# Substitutions in a minibinder against SecB

The target is SecB, a bacterial chaperone that keeps proteins unfolded for export. The site comprises a β-strand, a largely hydrophobic loop and a helix rich in charged and polar side chains.

Target sequence: MAEENSQNANAAGGSQAADQNKQQLQFAVQRIYVKDISFEAPNSPAVFQQPFKPKVSLDLNTSSRKVGDDLFEVVIKVTAQVKHSEEGTTSFLAEIEQAGLFRISGIEGAQLEHTLGAFCPNVLFPYARECVDNLVNRGGFPPLMLAPVNFEAIYAQKKKREAEQAQQQGEQTTQ

Starting minibinder, 71 residues: GEYRILIEEEATYYGKGTYAEIKQVVYLVYEDKDGNDHRYLVSITYQEWRKDSNGNWYLTSMETEYYDDNQ

All structures here, and all verdicts on whether a substitution strengthens, weakens or preserves binding, are computed rather than measured.

The binder's first strand pairs with SecB, its Ile5, Ile7 and Glu9 making backbone hydrogen bonds to target Leu60, Leu58 and Val56. The rest of its sheet covers the loop around target Met145 and the helix around target Ile154. Below, residues belong to the binder unless assigned to SecB or the target.

## Round 1: p.Tyr40Trp

Benchmarked against the start, p.Tyr40Trp ranks about equally for predicted binding. Either ring on the third strand lies against target Arg161, so the larger one appears to add little. Val42 gains contact with target Gln157, while Asp69 loses its salt bridge to target Arg161. The start is retained.

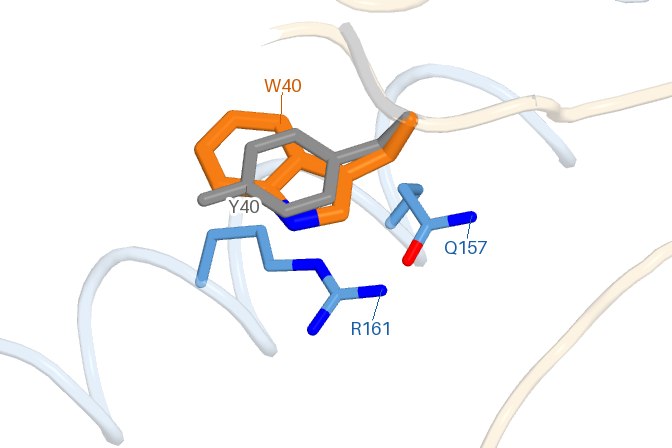
The p.Tyr40Trp substitution, with the old side chain gray, the new one orange, and target Gln157 and Arg161 blue. Only one of the repeated predictions is pictured each time, with dashes for its possible hydrogen bonds; the discussion ignores those that don't recur across predictions.

## Round 2: p.Tyr13Glu

The p.Tyr13Glu substitution spares predicted affinity. The first-strand tyrosine hydrogen-bonds to the backbone of target Pro143, whereas glutamate finds no lasting partner, suggesting that this bond is dispensable. Tyrosine stays.

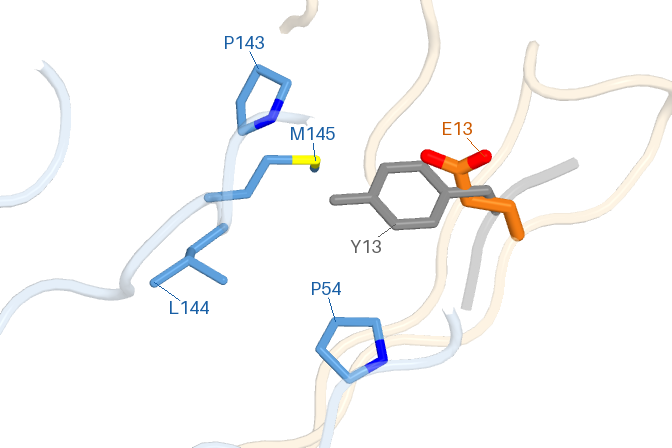
The p.Tyr13Glu substitution beside target Pro54, Pro143, Leu144 and Met145.

## Round 3: p.Glu10Asp

With p.Glu10Asp, modelled affinity is maintained. The shorter acid still reaches from the first strand to form a salt bridge with target Lys55, so either length seems to serve. Glutamate stays.

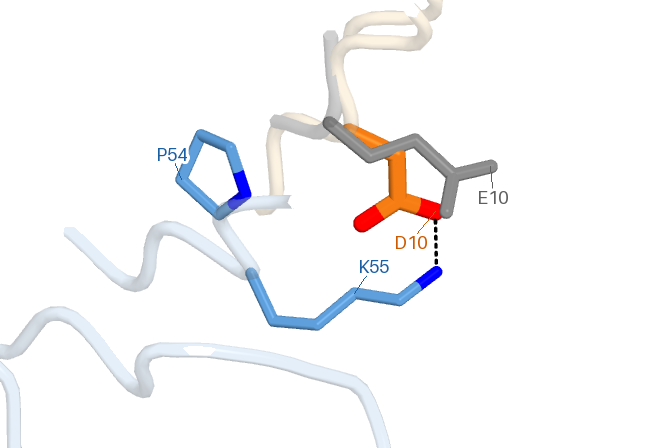
The p.Glu10Asp substitution beside target Pro54 and Lys55.

## Round 4: p.Asp69Tyr

For p.Asp69Tyr, predicted binding holds. This residue in the binder's tail exchanges its salt bridge with target Arg161 for packing along target Lys160, Arg161 and Glu164, plus a hydrogen bond to the last. The trade looks even and is not adopted.

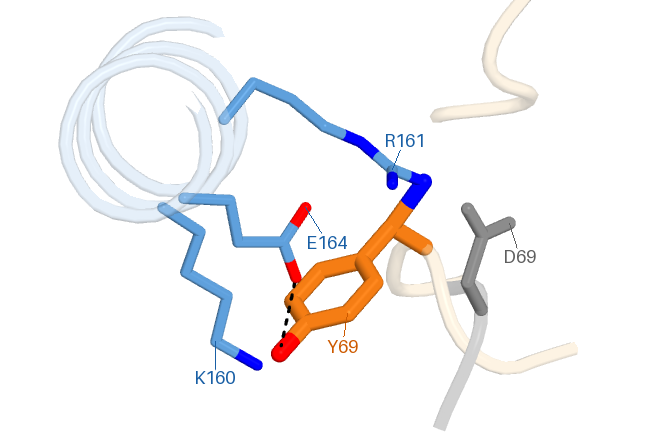
The p.Asp69Tyr substitution with target Lys160, Arg161 and Glu164.

## Round 5: p.Leu6Tyr + p.Tyr40Asp

Against the best design so far, still the start, p.Leu6Tyr + p.Tyr40Asp ranks about level for predicted binding. Leu6 only grazes SecB's strand, whereas tyrosine lies on target Ser57 and Asp59 and hydrogen-bonds to the serine. Asp40 replaces ring packing on target Arg161 with a salt bridge. Tyr3 also pairs with target Thr62 but leaves target Arg161 and Glu162, so gains and losses may cancel. Neither substitution is kept.

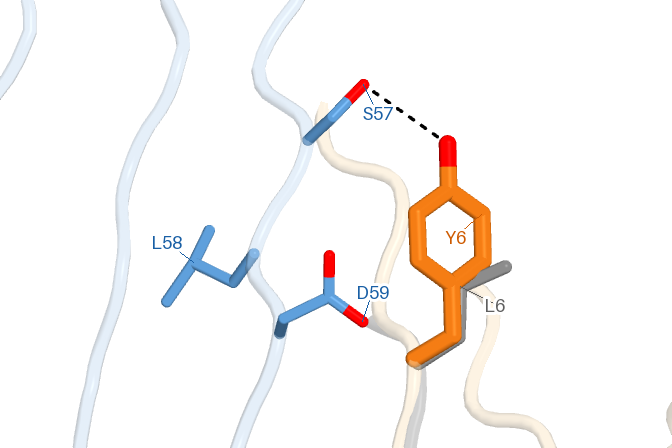
The p.Leu6Tyr substitution beside target Ser57, Leu58 and Asp59.

## Round 6: p.Ala11Met + p.Tyr67Gln

The pair p.Ala11Met + p.Tyr67Gln leaves computed affinity about unchanged. On the first strand, Ala11 hardly reaches target Pro54, while methionine contacts both it and target Leu144. On the fourth, position 67 loses its backbone hydrogen bond to target Gln157. One effect could mask the other, and the pair is set aside.

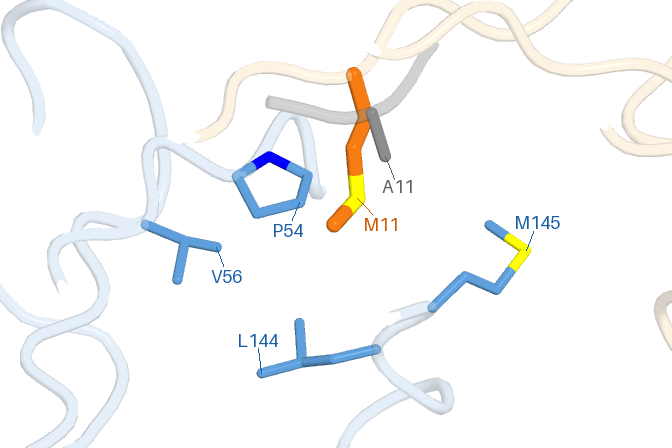
The p.Ala11Met substitution with target Pro54, Val56, Leu144 and Met145.

## Round 7: p.Gly17Asp

With p.Gly17Asp, expected affinity is maintained. Neither residue makes a lasting contact with SecB from this loop, which probably explains the tie. Glycine stays.

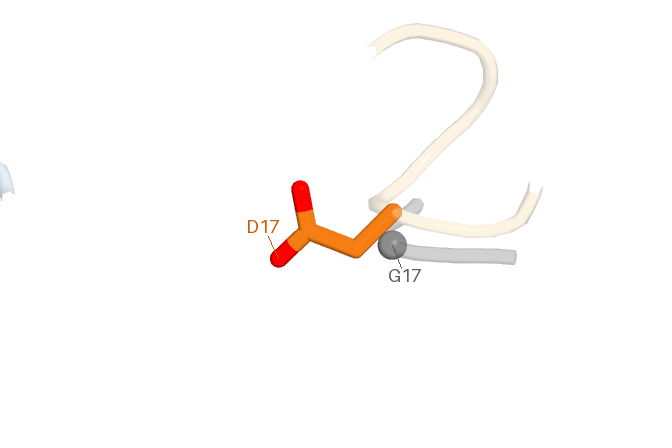
The p.Gly17Asp substitution, with no target residue near enough to draw.

## Round 8: p.Asp69Asn

For p.Asp69Asn, modelled binding holds. The neutral amide gives up the salt bridge and merely brushes target Arg161. Together with the tyrosine variant, this suggests that position 69 needs no charge. The start remains the best design so far.

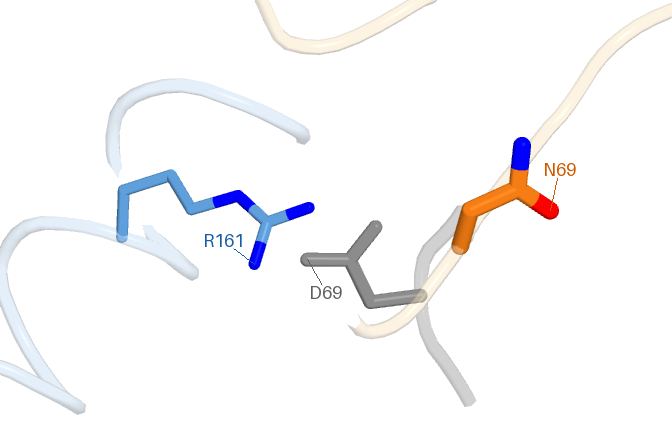
The p.Asp69Asn substitution beside target Arg161.

## Round 9: p.Tyr13His + p.Asp68Thr

Compared with the start, p.Tyr13His + p.Asp68Thr ranks about equally for predicted binding. Histidine, like glutamate earlier, loses the hydrogen bond to target Pro143. Position 68 only skims SecB's helix with either side chain. Neither substitution is carried forward.

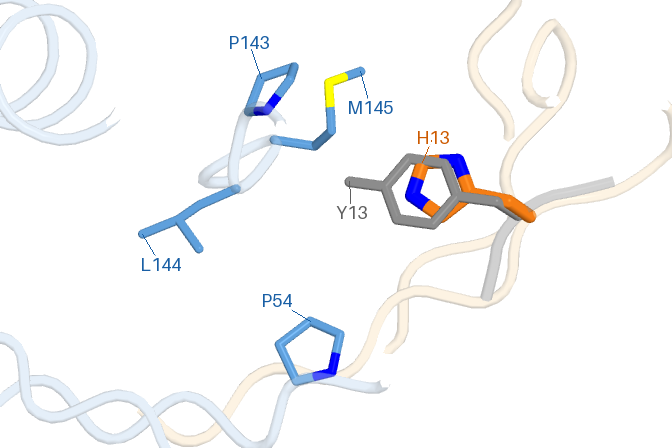
The p.Tyr13His substitution near target Pro54, Pro143, Leu144 and Met145.

## Round 10: p.Tyr30Asp + p.Trp49Tyr

The pair p.Tyr30Asp + p.Trp49Tyr boosts predicted affinity. On the second strand, Asp30 gives up the tyrosine's packing against target Gln165 and sits loosely near target Arg161, where a negative charge may be welcome. On the third, Tyr49 contacts target Met145 as tryptophan does.

Tyr3 also gains backbone pairing with target Thr62, but that appears without benefit in round 5. The contacts therefore offer no clear explanation, and neither substitution can be credited alone. Both are carried forward.

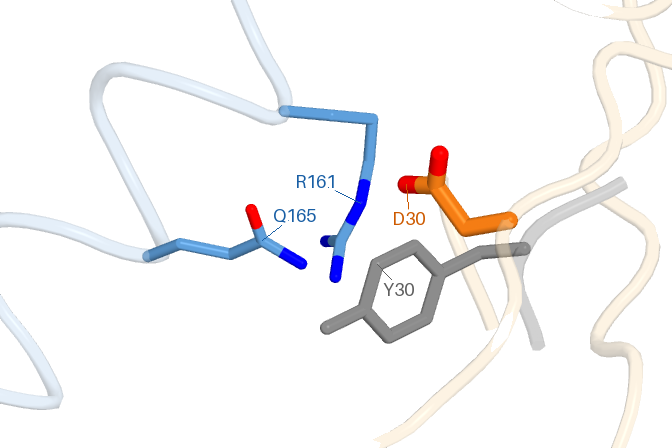
The p.Tyr30Asp substitution with target Arg161 and Gln165.

## Round 11: p.Gln24Met + p.Asp30Glu

With p.Gln24Met + p.Asp30Glu, computed affinity improves. On the second strand, Met24 trades a hydrogen bond to the backbone of target Ala147 for packing across target Leu146 as well as Ala147, a plausible match for this nonpolar loop. Glu30, one methylene longer than aspartate, forms a salt bridge with target Arg161 and a hydrogen bond with target Gln165.

Nearby, Thr45 now touches target Ala147, and Gln47 bonds to the backbone of target Met145. Either substitution could be responsible, and both enter the best design so far.

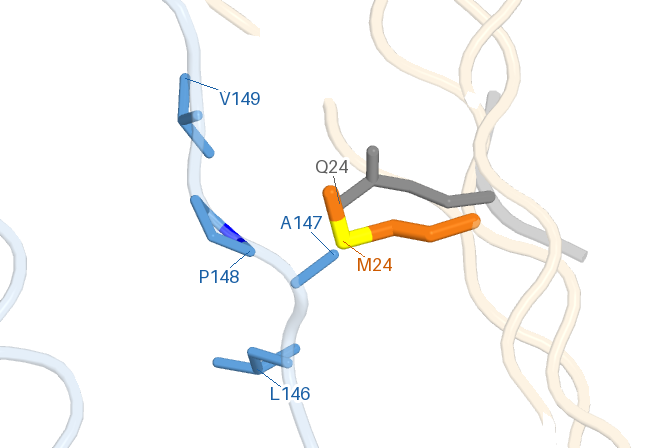
The p.Gln24Met substitution with target Leu146, Ala147, Pro148 and Val149.

## Round 12: p.Met24Tyr + p.Asp68Tyr

For p.Met24Tyr + p.Asp68Tyr, predicted binding worsens. Tyr24 keeps methionine's partners and adds packing and a hydrogen bond with target Met145, while the backbone of Tyr68 bonds to target Lys160. However, Thr45 and Gln47 lose their hold on SecB's loop. The bulky ring at 24 may displace these neighbors, although losing the acid at 68 near a target lysine could also matter. Both substitutions are dropped.

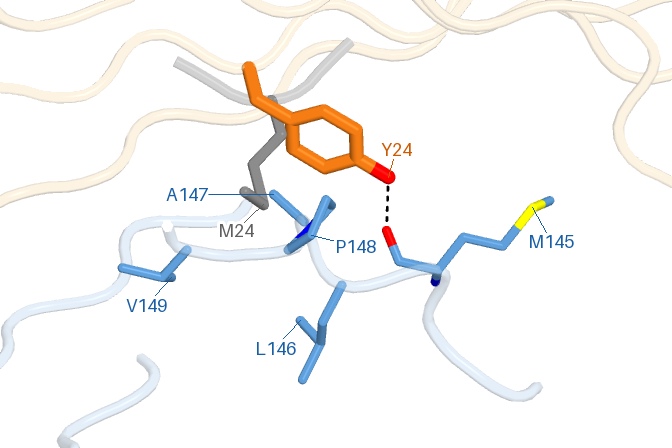
The p.Met24Tyr substitution along target Met145 through Val149.

## Round 13: p.Ile5Leu + p.Met62Phe

Benchmarked against the best design so far, p.Ile5Leu + p.Met62Phe ranks about equally for modelled binding. Leu5 preserves strand pairing and hydrophobic contact with target Leu60 and Ile154, but loses target Phe151. On the fourth strand, Met62 scarcely meets target Pro148, so phenylalanine's lack of contact probably costs little. The round 11 design stands.

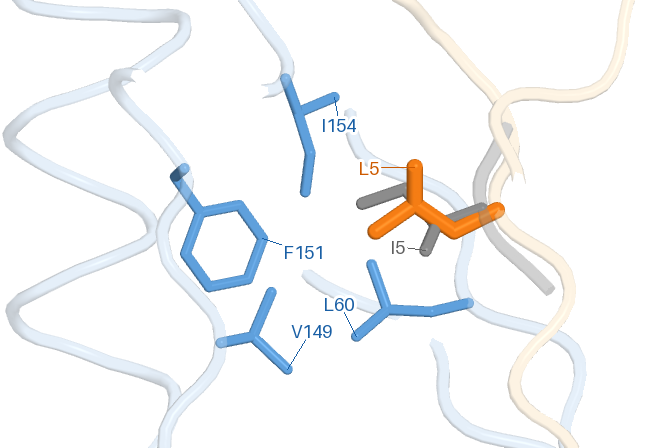
The p.Ile5Leu substitution among target Leu60, Val149, Phe151 and Ile154.

## Round 14: p.Glu30Gly + p.Asn70Arg

The pair p.Glu30Gly + p.Asn70Arg spares predicted affinity. Glycine removes the bonds to target Arg161 and Gln165, and Arg70 puts a like charge near that arginine, where asparagine only grazes target Lys160. A new bond from the Glu31 backbone to target Gln165 may compensate, but the contacts explain the tie poorly. The Glu30 salt bridge seems inessential. Neither substitution is kept.

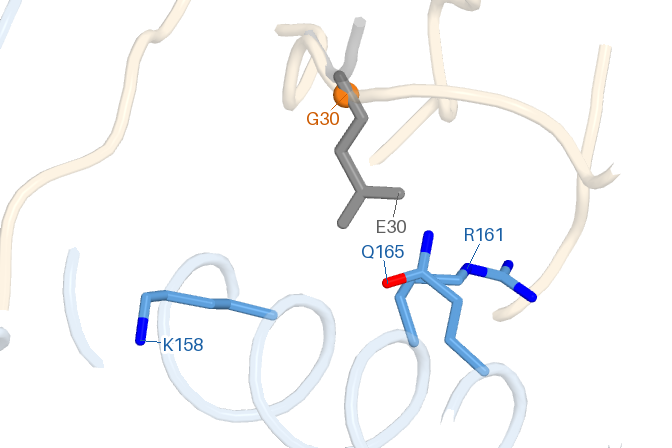
The p.Glu30Gly substitution with target Lys158, Arg161 and Gln165.

## Round 15: p.Tyr3Leu + p.Ile7Tyr

With p.Tyr3Leu + p.Ile7Tyr, expected affinity is maintained. Leu3 loses contact with target Gly117, while Tyr7 reaches target Leu146 and Val149 and bonds to the backbone of target Ala147. Both positions keep their backbone pairing with SecB's strand, which may explain the tolerance. The pair is set aside.

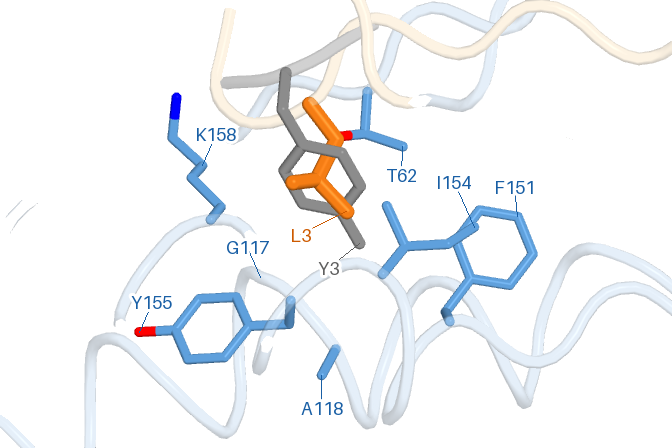
The p.Tyr3Leu substitution near target Thr62, Gly117, Ile154 and Lys158.

## Round 16: p.Ala11Ile

For p.Ala11Ile, predicted binding improves. Isoleucine rests against target Pro54 and Leu144, a nonpolar patch that alanine hardly reaches, and Tyr13 gains contact with target Phe52 and Pro54. Made alone, this substitution earns the credit and is kept.

Methionine reaches the same patch in round 6 without a gain. Isoleucine's β-branched shape may suit the strand better, or the accompanying p.Tyr67Gln may hide a benefit there.

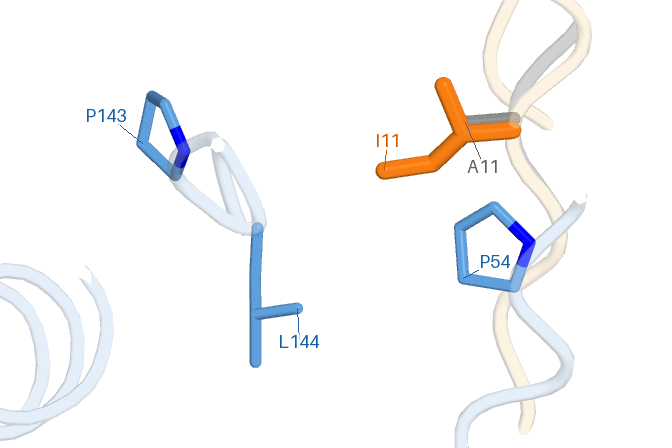
The p.Ala11Ile substitution with target Pro54, Pro143 and Leu144.

## The resulting design

The overall best carries p.Ala11Ile + p.Gln24Met + p.Tyr30Glu + p.Trp49Tyr. It ranks far above the start for predicted binding, with a confidently modelled interface.

Final sequence: GEYRILIEEEITYYGKGTYAEIKMVVYLVEEDKDGNDHRYLVSITYQEYRKDSNGNWYLTSMETEYYDDNQ

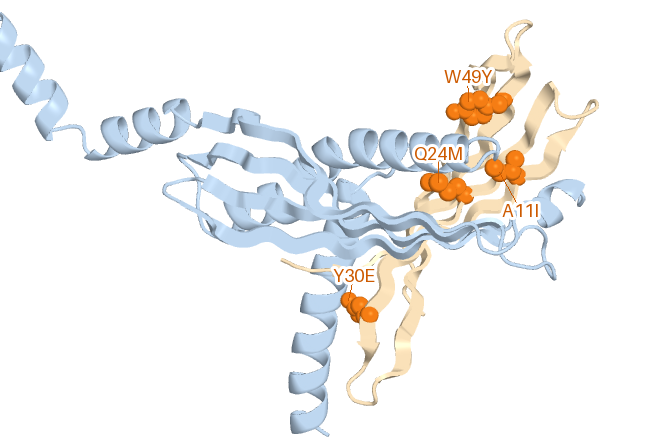
The final complex, with SecB pale blue, the binder pale orange and side chains that differ from the start as orange spheres.

## What SecB wants from a binder

The predictions favor a strand whose positions 3, 5, 7 and 9 pair with the backbone of target Thr62, Leu60, Leu58 and Val56, with hydrophobic or aromatic side chains at the first three. The clearest side-chain preference is isoleucine over alanine at 11, against target Pro54 and Leu144.

Over SecB's loop, the favored design places flexible, nonpolar Met24 on target Leu146 and Ala147, and aromatic Tyr49 on target Met145, though neither is tested alone. Val26 and Val42 cover target Ile154. Glu30 complements target Arg161, but individual salt bridges there appear optional, and positions 13, 17, 40 and 69 tolerate the alternatives tried.

The combination to avoid is tyrosine at both 24 and 68, which lowers predicted affinity, perhaps because its new contacts come at the expense of those made by Thr45 and Gln47.